The target is a DUF4123 domain-containing protein from Nitrosomonadales, with the sequence: MNEEQAVLDFFAQPENLPLALAVADQVDNIRMRLNNNFWLATRAGVDELINSHALTWESELTEDRNTENCLVGVYLQPLGGARIYLRPFMEQQLMGDAFRIYCGLMWSTTPTPEQLRLPAVADLRDAMLARGFKNNESFLAWQWTGLYPRRKNFLMQLSEHKDTLLEQVMELWQGLLIEHGAALQTANSALNEQPPLATFSLDQLRTSLKKS

The starting design is a 65-residue minibinder: SVIEKIIEFGKANNVPEEVTLEVVDDRLAGDSKKAHQLLIDINGEDNDDDADELHMIISRALFGN

Predicted complex (target, then binder):
């Protein structure tokens, strides 16, 4: 009898079954707690990176718990409330068991074709695509991080080797803020030189979607 | 409506409305079978990365700010 079969046989016995069920009930709570701790630590590391390089960003972390049907992430905003079109982010979706963390540069509002054709924007996109990022309507550039926050190996690494995991995460953020930082600033400056877009209809659509 | 926005997103990717809704229903149930089948129908093959990307696009449309 191998070890796996012995464990199954033990917990299937009537006297041990309630313990197995009680442990199973707590696994999701443990995952949610560890996931919250990961995002808090990620934000703290991003704040340290911002401060240590005297960058003009401030961080936001999703306030919602790890509830179904939400997006959890760390997002940057310009210090002082300046208008922003493109902002660094790291995000996870919370649906099913295949949660996966991605990061990149997100649009604050859907870009126009004219905005996409600005040389500074196109150059930034092309530079990041050359580094393996992808592009879509929401993100000028995005990539999978290789981090799966619900998987056993991620949770064990977070528990036992937290500093090593966070160093890996901070390397991704350094790519966004340091490696591509100058090109990002140039792109946002070019976007700020455009007349403000009438985004009222998009805001109305988003409001309608949230209400339904 | 939320459904109309998701359908428009699917149309932008040359996906029929009915198929888009099936993939959304599957995503909401925590399953990726419909996403994988769609990828086979369109590309002749599938993989987990493309299915996860499709699910991310849907999640951004449904829950993004």
């Amino acid at each position: 009898m191998n070890e796996e079969q012995a464990v199954l046989d033990f917990f299937a016995q009537p006297e041990n079954l309630p313990l197995a069920l009680a442990v199973a009930d707590q696994v999701d709570n443990i995952r949610m707690r560890l996931n919250n701790n990961f995002w808090l630590a990620t934000r703290a590391g991003v704040d340290e990176l911002i401060n240590s390089h005297a960058l003009t960003w401030e961080s936001e972390l999703t306030e919602d718990r790890n509830t179904e049907n939400c997006l959890v992430g760390v997002y940057l905003q310009p210090l002082g409330g300046a208008r922003i079109y493109l902002r660094p982010f790291m995000e996870q979706q919370l649906m099913g068991d295949a949660f996966r963390i991605y990061c990149g540069l997100m649009w604050s509002t859907t870009p126009t074709p004219e905005q996409l054709r600005l040389p500074a924007v196109a150059d930034l996109r092309d530079a990041m695509l050359a580094r393996g990022f992808k592009n879509n309507e929401s993100f000028l550039a995005w990539q999978w991080t290789g981090l799966y926050p619900r998987r056993k190996n991620f949770l064990m690494q977070l528990s036992e080797h937290k500093d090593t995991l966070l160093e890996q995460v901070m390397e991704l953020w350094q790519g966004l803020l340091i490696e591509h930082g100058a090109a990002l600033q140039t792109a946002n400056s070019a976007l700020n030189e455009q007349p403000p877009l009438a985004t009222f209809s998009l805001d109305q659509l988003r409001t309608s979607l949230k209400k339904s | 409506s939320v459904i109309e926005k998701i359908i428009e997103f699917g149309k932008a990717n040359n996906v029929p409305e009915e198929v888009t809704l099936e993939v959304v229903d599957d995503r909401l149930a925590g399953d990726s079978k419909k996403a994988h089948q769609l990828l086979i129908d369109i590309n002749g093959e599938d993989n987990d990365d493309d299915a996860d990307e499709l699910h991310m696009i849907i999640s951004r449309a449904l829950f993004g700010n």

The site is a strand surface bordered by loops, where the target's Met95, Tyr102, Phe139, Trp142 and Trp144 offer largely nonpolar packing. The binder meets it mainly through helix 4, with its Met56 against the aromatic rings. Around this center, binder Asp49 and Asp52 form salt bridges with target Arg100, binder Glu53 with target Lys134, and binder Arg60 with target Glu91.

All structures and outcomes are computed, not measured by experiment. Each trial is compared with the parent sequence, the best design up to that point.

## Trial 1: G30L + E53V

Binder Gly30, in a loop, grazes target Gly96, while Glu53 in helix 4 pairs with target Lys134 and rests on Trp142. The variant is expected to be a weaker binder and is dropped. It has no reliable modelled placement. Losing the salt bridge may contribute, but the two edits cannot be separated.

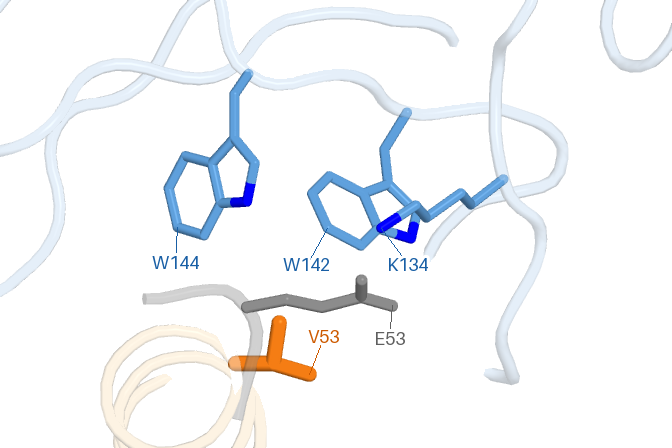
E53V beside target Lys134, Trp142 and Trp144, with the old side chain in gray, the new one in orange and target residues in blue. Dashes in these pictures mark polar contacts in a single prediction; the text follows the consensus of the predictions, so the two can differ.

## Trial 2: D52K + E53R

Both edits reverse a charge on helix 4, where Asp52 pairs with target Arg100 and Glu53 with target Lys134. A weaker binder is expected, so the parent sequence stands. The binding geometry is uncertain, though two cations facing basic target residues would plausibly be repelled.

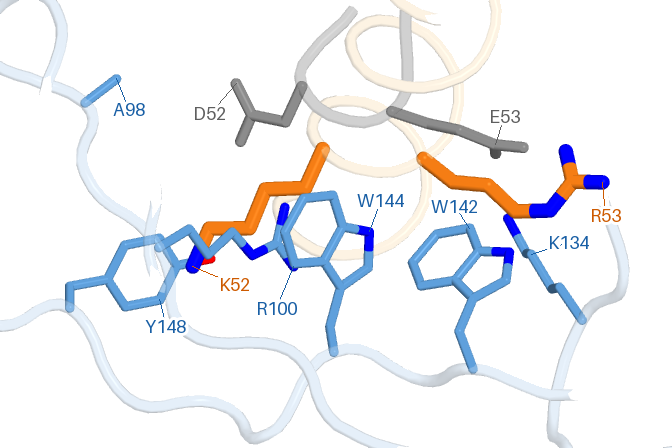
D52K + E53R laid onto the parent pose, near target Arg100, Lys134, Trp142 and Trp144.

## Trial 3: A12Y + F63L

Ala12 in binder helix 1 has no consistent target contact, and Phe63 in helix 4 lies against target Asn69 and Leu71. Predicted binding is essentially unchanged, and neither edit is kept. The binder shifts, but its Leu63 meets the same partners, suggesting that this contact does not require an aromatic ring.

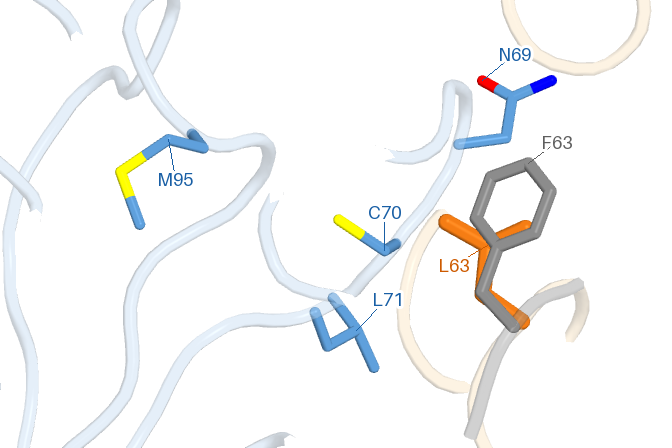
F63L beside target Asn69, Cys70, Leu71 and Met95.

## Trial 4: F9Y + G30D

Phe9 in binder helix 1 makes no lasting contact, and binder Gly30 only brushes target Gly96. This pair is expected to give a weaker binder and is set aside. No dependable complex emerges, and the sparse original contacts do not explain the loss.

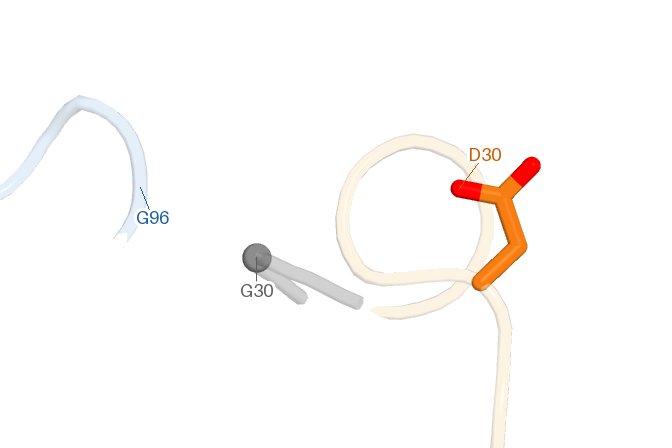
G30D laid onto the parent pose, near target Gly96.

## Trial 5: N13R

Asn13, in binder helix 1, has no regular partner on the target. The variant is expected to be a far stronger binder and becomes the parent sequence. Arg13 forms a salt bridge with target Glu137, and the binder repositions, so that its Ser32 packs against target Leu94 and hydrogen-bonds to that backbone, while its Lys33 meets target Asp97. Arginine's reach and charge probably provide an anchor outside helix 4.

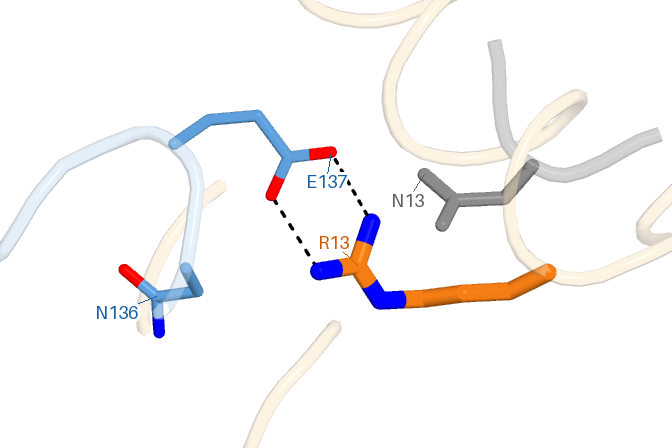
N13R beside target Asn136 and Glu137.

## Trial 6: G30Y + I57T

Binder Gly30 now lacks a persistent contact, and Ile57 in helix 4 skims target Asn136, Glu137 and Ser138. The result is expected to be a much weaker binder and is discarded. Its position on the target is unresolved. Crowding by tyrosine or reduced nonpolar surface at threonine could be responsible.

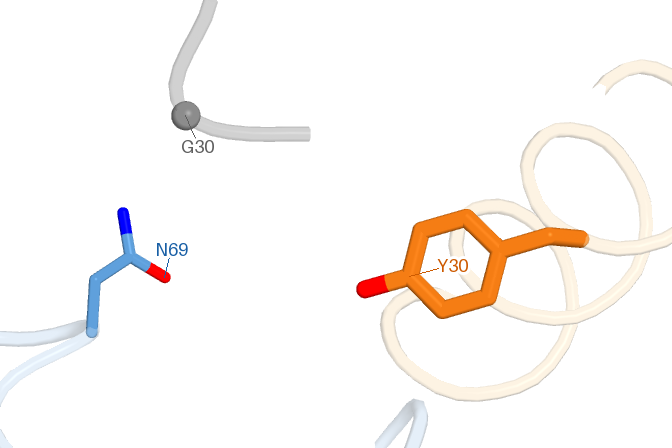
G30Y laid onto the parent pose, near target Asn69.

## Trial 7: E53Q + M56Y

In this parent sequence, Glu53 hydrogen-bonds to target Asn136 and rests on Trp142. Binder Met56 nestles among target Gln93, Met95, Tyr102, Phe139, Trp142 and Trp144. A far weaker binder is expected, and both edits are rejected. Although no clear binding mode is found, a rigid tyrosine may fit poorly where flexible methionine sits; the lost charge at position 53 may also matter.

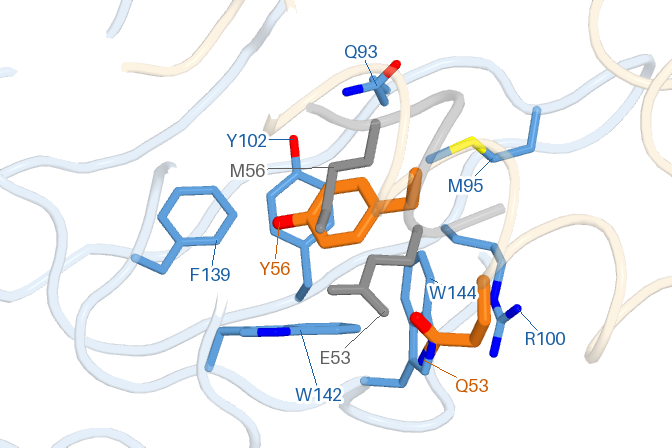
E53Q + M56Y laid onto the parent pose, among target Gln93, Met95, Tyr102, Phe139, Trp142 and Trp144.

## Trial 8: H55K

His55, in binder helix 4, lies against target Met95. This edit alone is expected to make a much weaker binder, and histidine stays. The variant cannot be placed with confidence. A flexible, charged lysine is probably a poor substitute for a ring against methionine's nonpolar side chain.

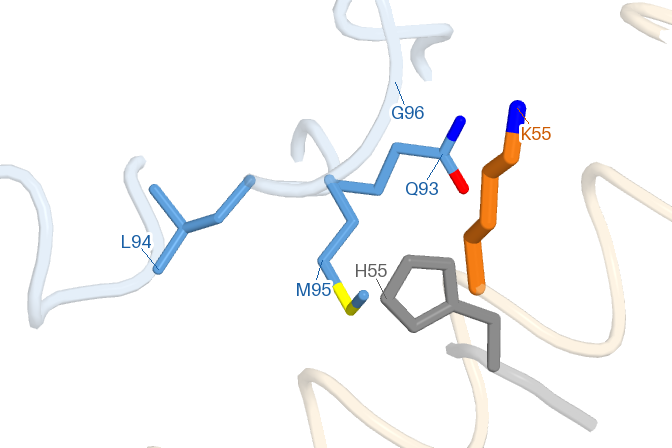
H55K beside target Gln93, Leu94, Met95 and Gly96.

## Trial 9: R13E

The edit reverses the charge of binder Arg13, the partner of target Glu137. The variant is expected to be a far weaker binder, so arginine is retained. No trustworthy pose results, but an acid facing an acid would turn attraction into repulsion, consistent with the gain from N13R.

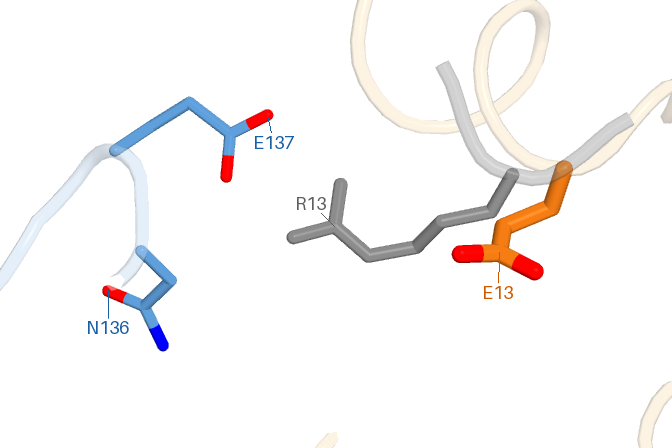
R13E laid onto the parent pose, near target Asn136 and Glu137.

## Trial 10: K33R

Lys33, in binder helix 3, packs against target Asp97 and forms a salt bridge with it. A weaker binder is expected, and the edit is not kept. Arg33 preserves the bridge but comes close to target Arg31 and Arg150, and binder Arg27 and Ser32 lose hydrogen bonds to target Asn69 and Leu94, respectively. Repulsion and these losses likely outweigh the contacts gained elsewhere.

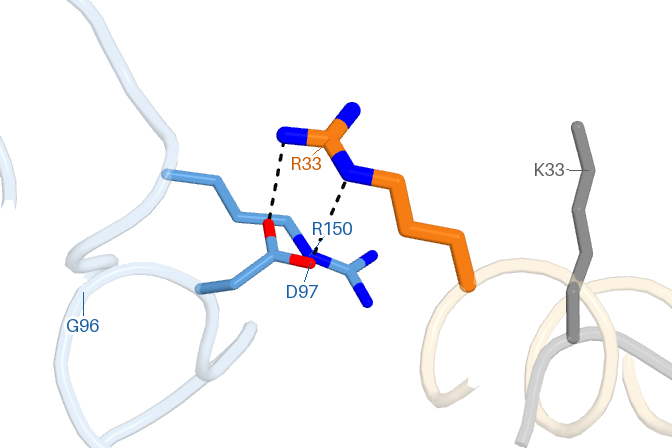
K33R beside target Gly96, Asp97 and Arg150.

## Trial 11: H36N + R60Y

His36 in binder helix 3 covers target Met95 and Gly96. Arg60 in helix 4 pairs with target Glu91 and lies along Leu71, Met106 and Phe139. Together the edits are expected to yield a much weaker binder and are dropped. The arrangement of the complex is uncertain. Tyrosine cannot replace the salt bridge and asparagine offers less packing surface, so either edit could be at fault.

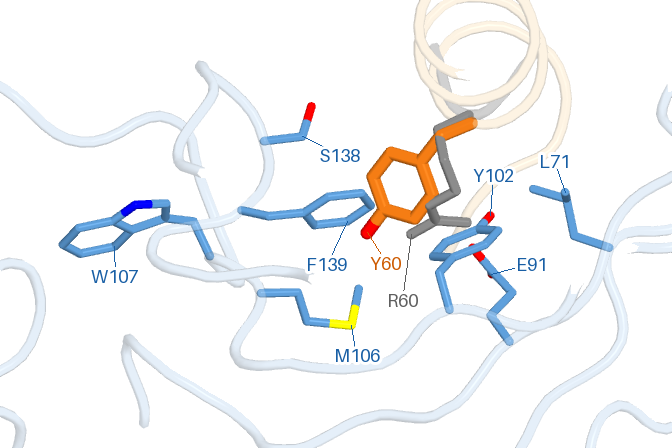
R60Y among target Leu71, Glu91, Met106 and Phe139.

## Trial 12: E53F

Binder Glu53, which contacts target Asn136 and Trp142, here changes alone. The variant is expected to be a far weaker binder, leaving the parent sequence in place. Phe53 still meets Trp142, but its side chain cannot make the hydrogen bond. The binder shifts, separating its Phe9 and Arg13 from target Glu137 and its Met56 from target Met95. Glutamate's polar contact may help set the overall orientation.

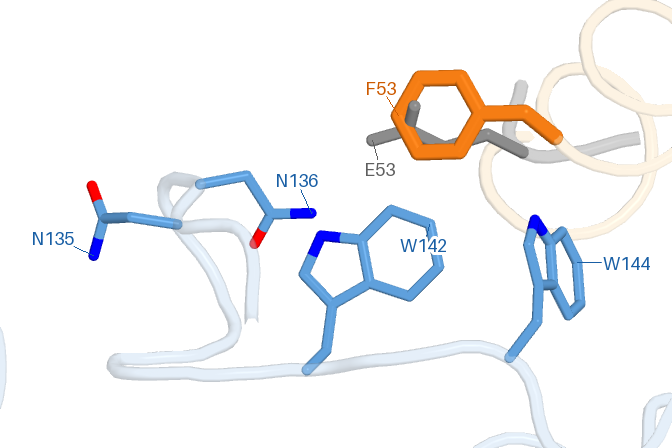
E53F beside target Asn135, Asn136, Trp142 and Trp144.

## Trial 13: G30S + S59T

Binder Gly30 has no stable partner, whereas Ser59 in helix 4 hydrogen-bonds to target Gln93. The expectation is a much weaker binder, and the pair is rejected. No well-defined complex is predicted. Threonine's extra methyl group might disturb the hydrogen bond, though this trial does not isolate it.

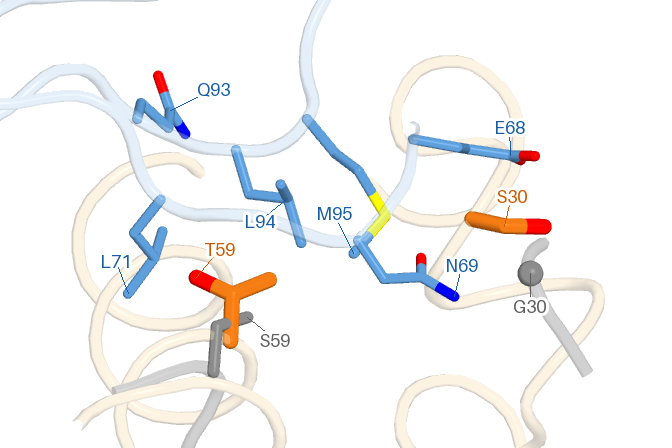
G30S + S59T near target Glu68, Asn69, Leu71 and Gln93.

## Trial 14: D48E + I57L

Both positions lie in binder helix 4: Asp48 has no sustained contact, and Ile57 lightly touches the target loop from Asn136 to Ser138. The variant is expected to be a stronger binder and becomes the parent sequence. Leu57 settles against target Asn136, and Glu48 just reaches target Arg100. Binder Ser32 gains packing with target Gly96, while binder Met56 loses target Trp144. Leucine's shape, the longer acid or both may account for the gain.

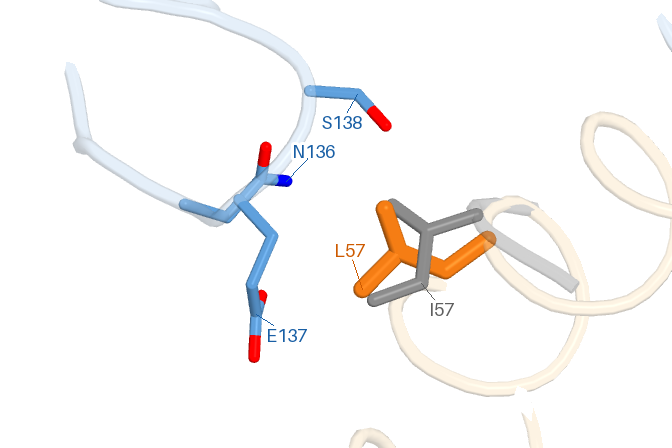
I57L beside target Asn136, Glu137 and Ser138.

## Trial 15: G30S

Binder Gly30 now grazes target Asn69. The variant is expected to bind about as well as the parent sequence, which is retained. Ser30 makes only glancing contact with target Glu68 and Asn69. This tolerance points to S59T as the likelier cause of the loss in trial 13, although the parent sequences differ.

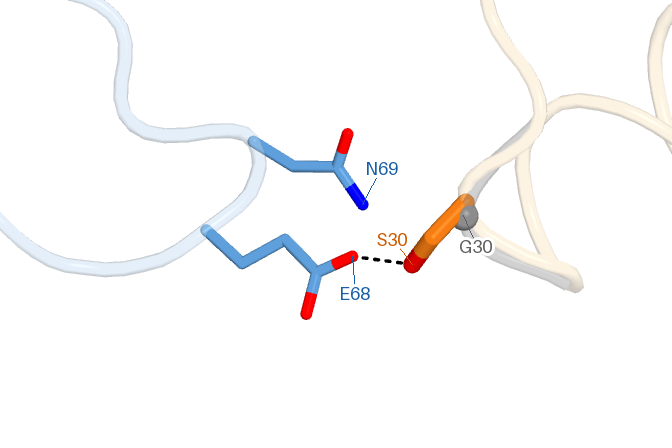
G30S beside target Glu68 and Asn69.

## Trial 16: S32T + K33N

In binder helix 3, Ser32 hydrogen-bonds to the backbone of target Leu94 and Gly96, and Lys33 rests against target Gly96 and Asp97. Neither a stronger nor a weaker binder is expected, and the edits are not adopted. Thr32 keeps its packing with Leu94 but lacks the hydrogen bonds, and binder Met56 loses target Met95. A new hydrogen bond from Asn33 to the backbone of target Asp97 may compensate.

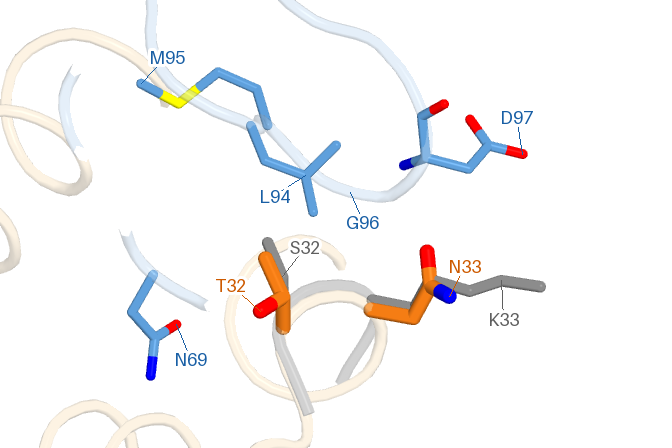
S32T + K33N near target Leu94, Met95, Gly96 and Asp97.

## Final design and target preferences

The best design carries N13R + D48E + I57L, has a confidently predicted interface and is expected to be a far stronger binder than the start. Its sequence is: SVIEKIIEFGKARNVPEEVTLEVVDDRLAGDSKKAHQLLIDINGEDNEDDADELHMLISRALFGN

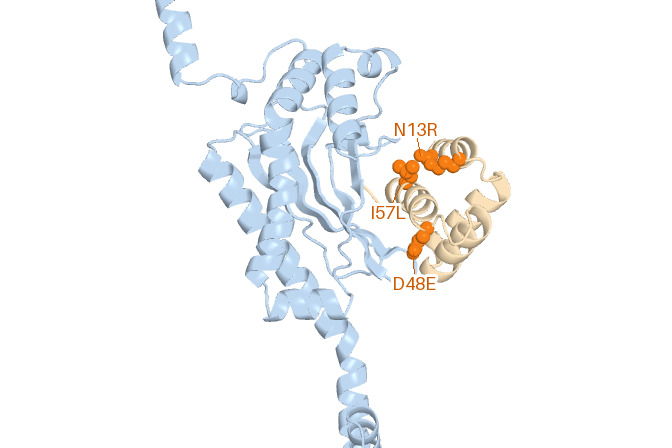
The final complex, with the target in pale blue, the binder in pale orange and the side chains that differ from the start as orange spheres.

The predictions favor an interface carried by binder helix 4, with flexible, nonpolar Met56 against the target's aromatic patch, the His55 ring on target Met95, Leu57 against target Asn136 and a small hydroxyl at Ser59 for target Gln93. Around this core they favor complementary polar groups: acids at binder positions 49 and 52 for target Arg100 and at 50 for target Lys134, glutamate at 53 for target Asn136, and arginine at 60 for target Glu91. Binder Arg13, opposite target Glu137, has the clearest individual support, and helix 3 adds contacts along target Leu94 to Asp97.

The predictions disfavor an acid at binder position 13, arginine at 33, phenylalanine at 53 and lysine at 55. Paired edits also caution, less conclusively, against cations at 52 and 53, tyrosine at 56 or 60, threonine at 57 or 59, and residues larger than serine at 30.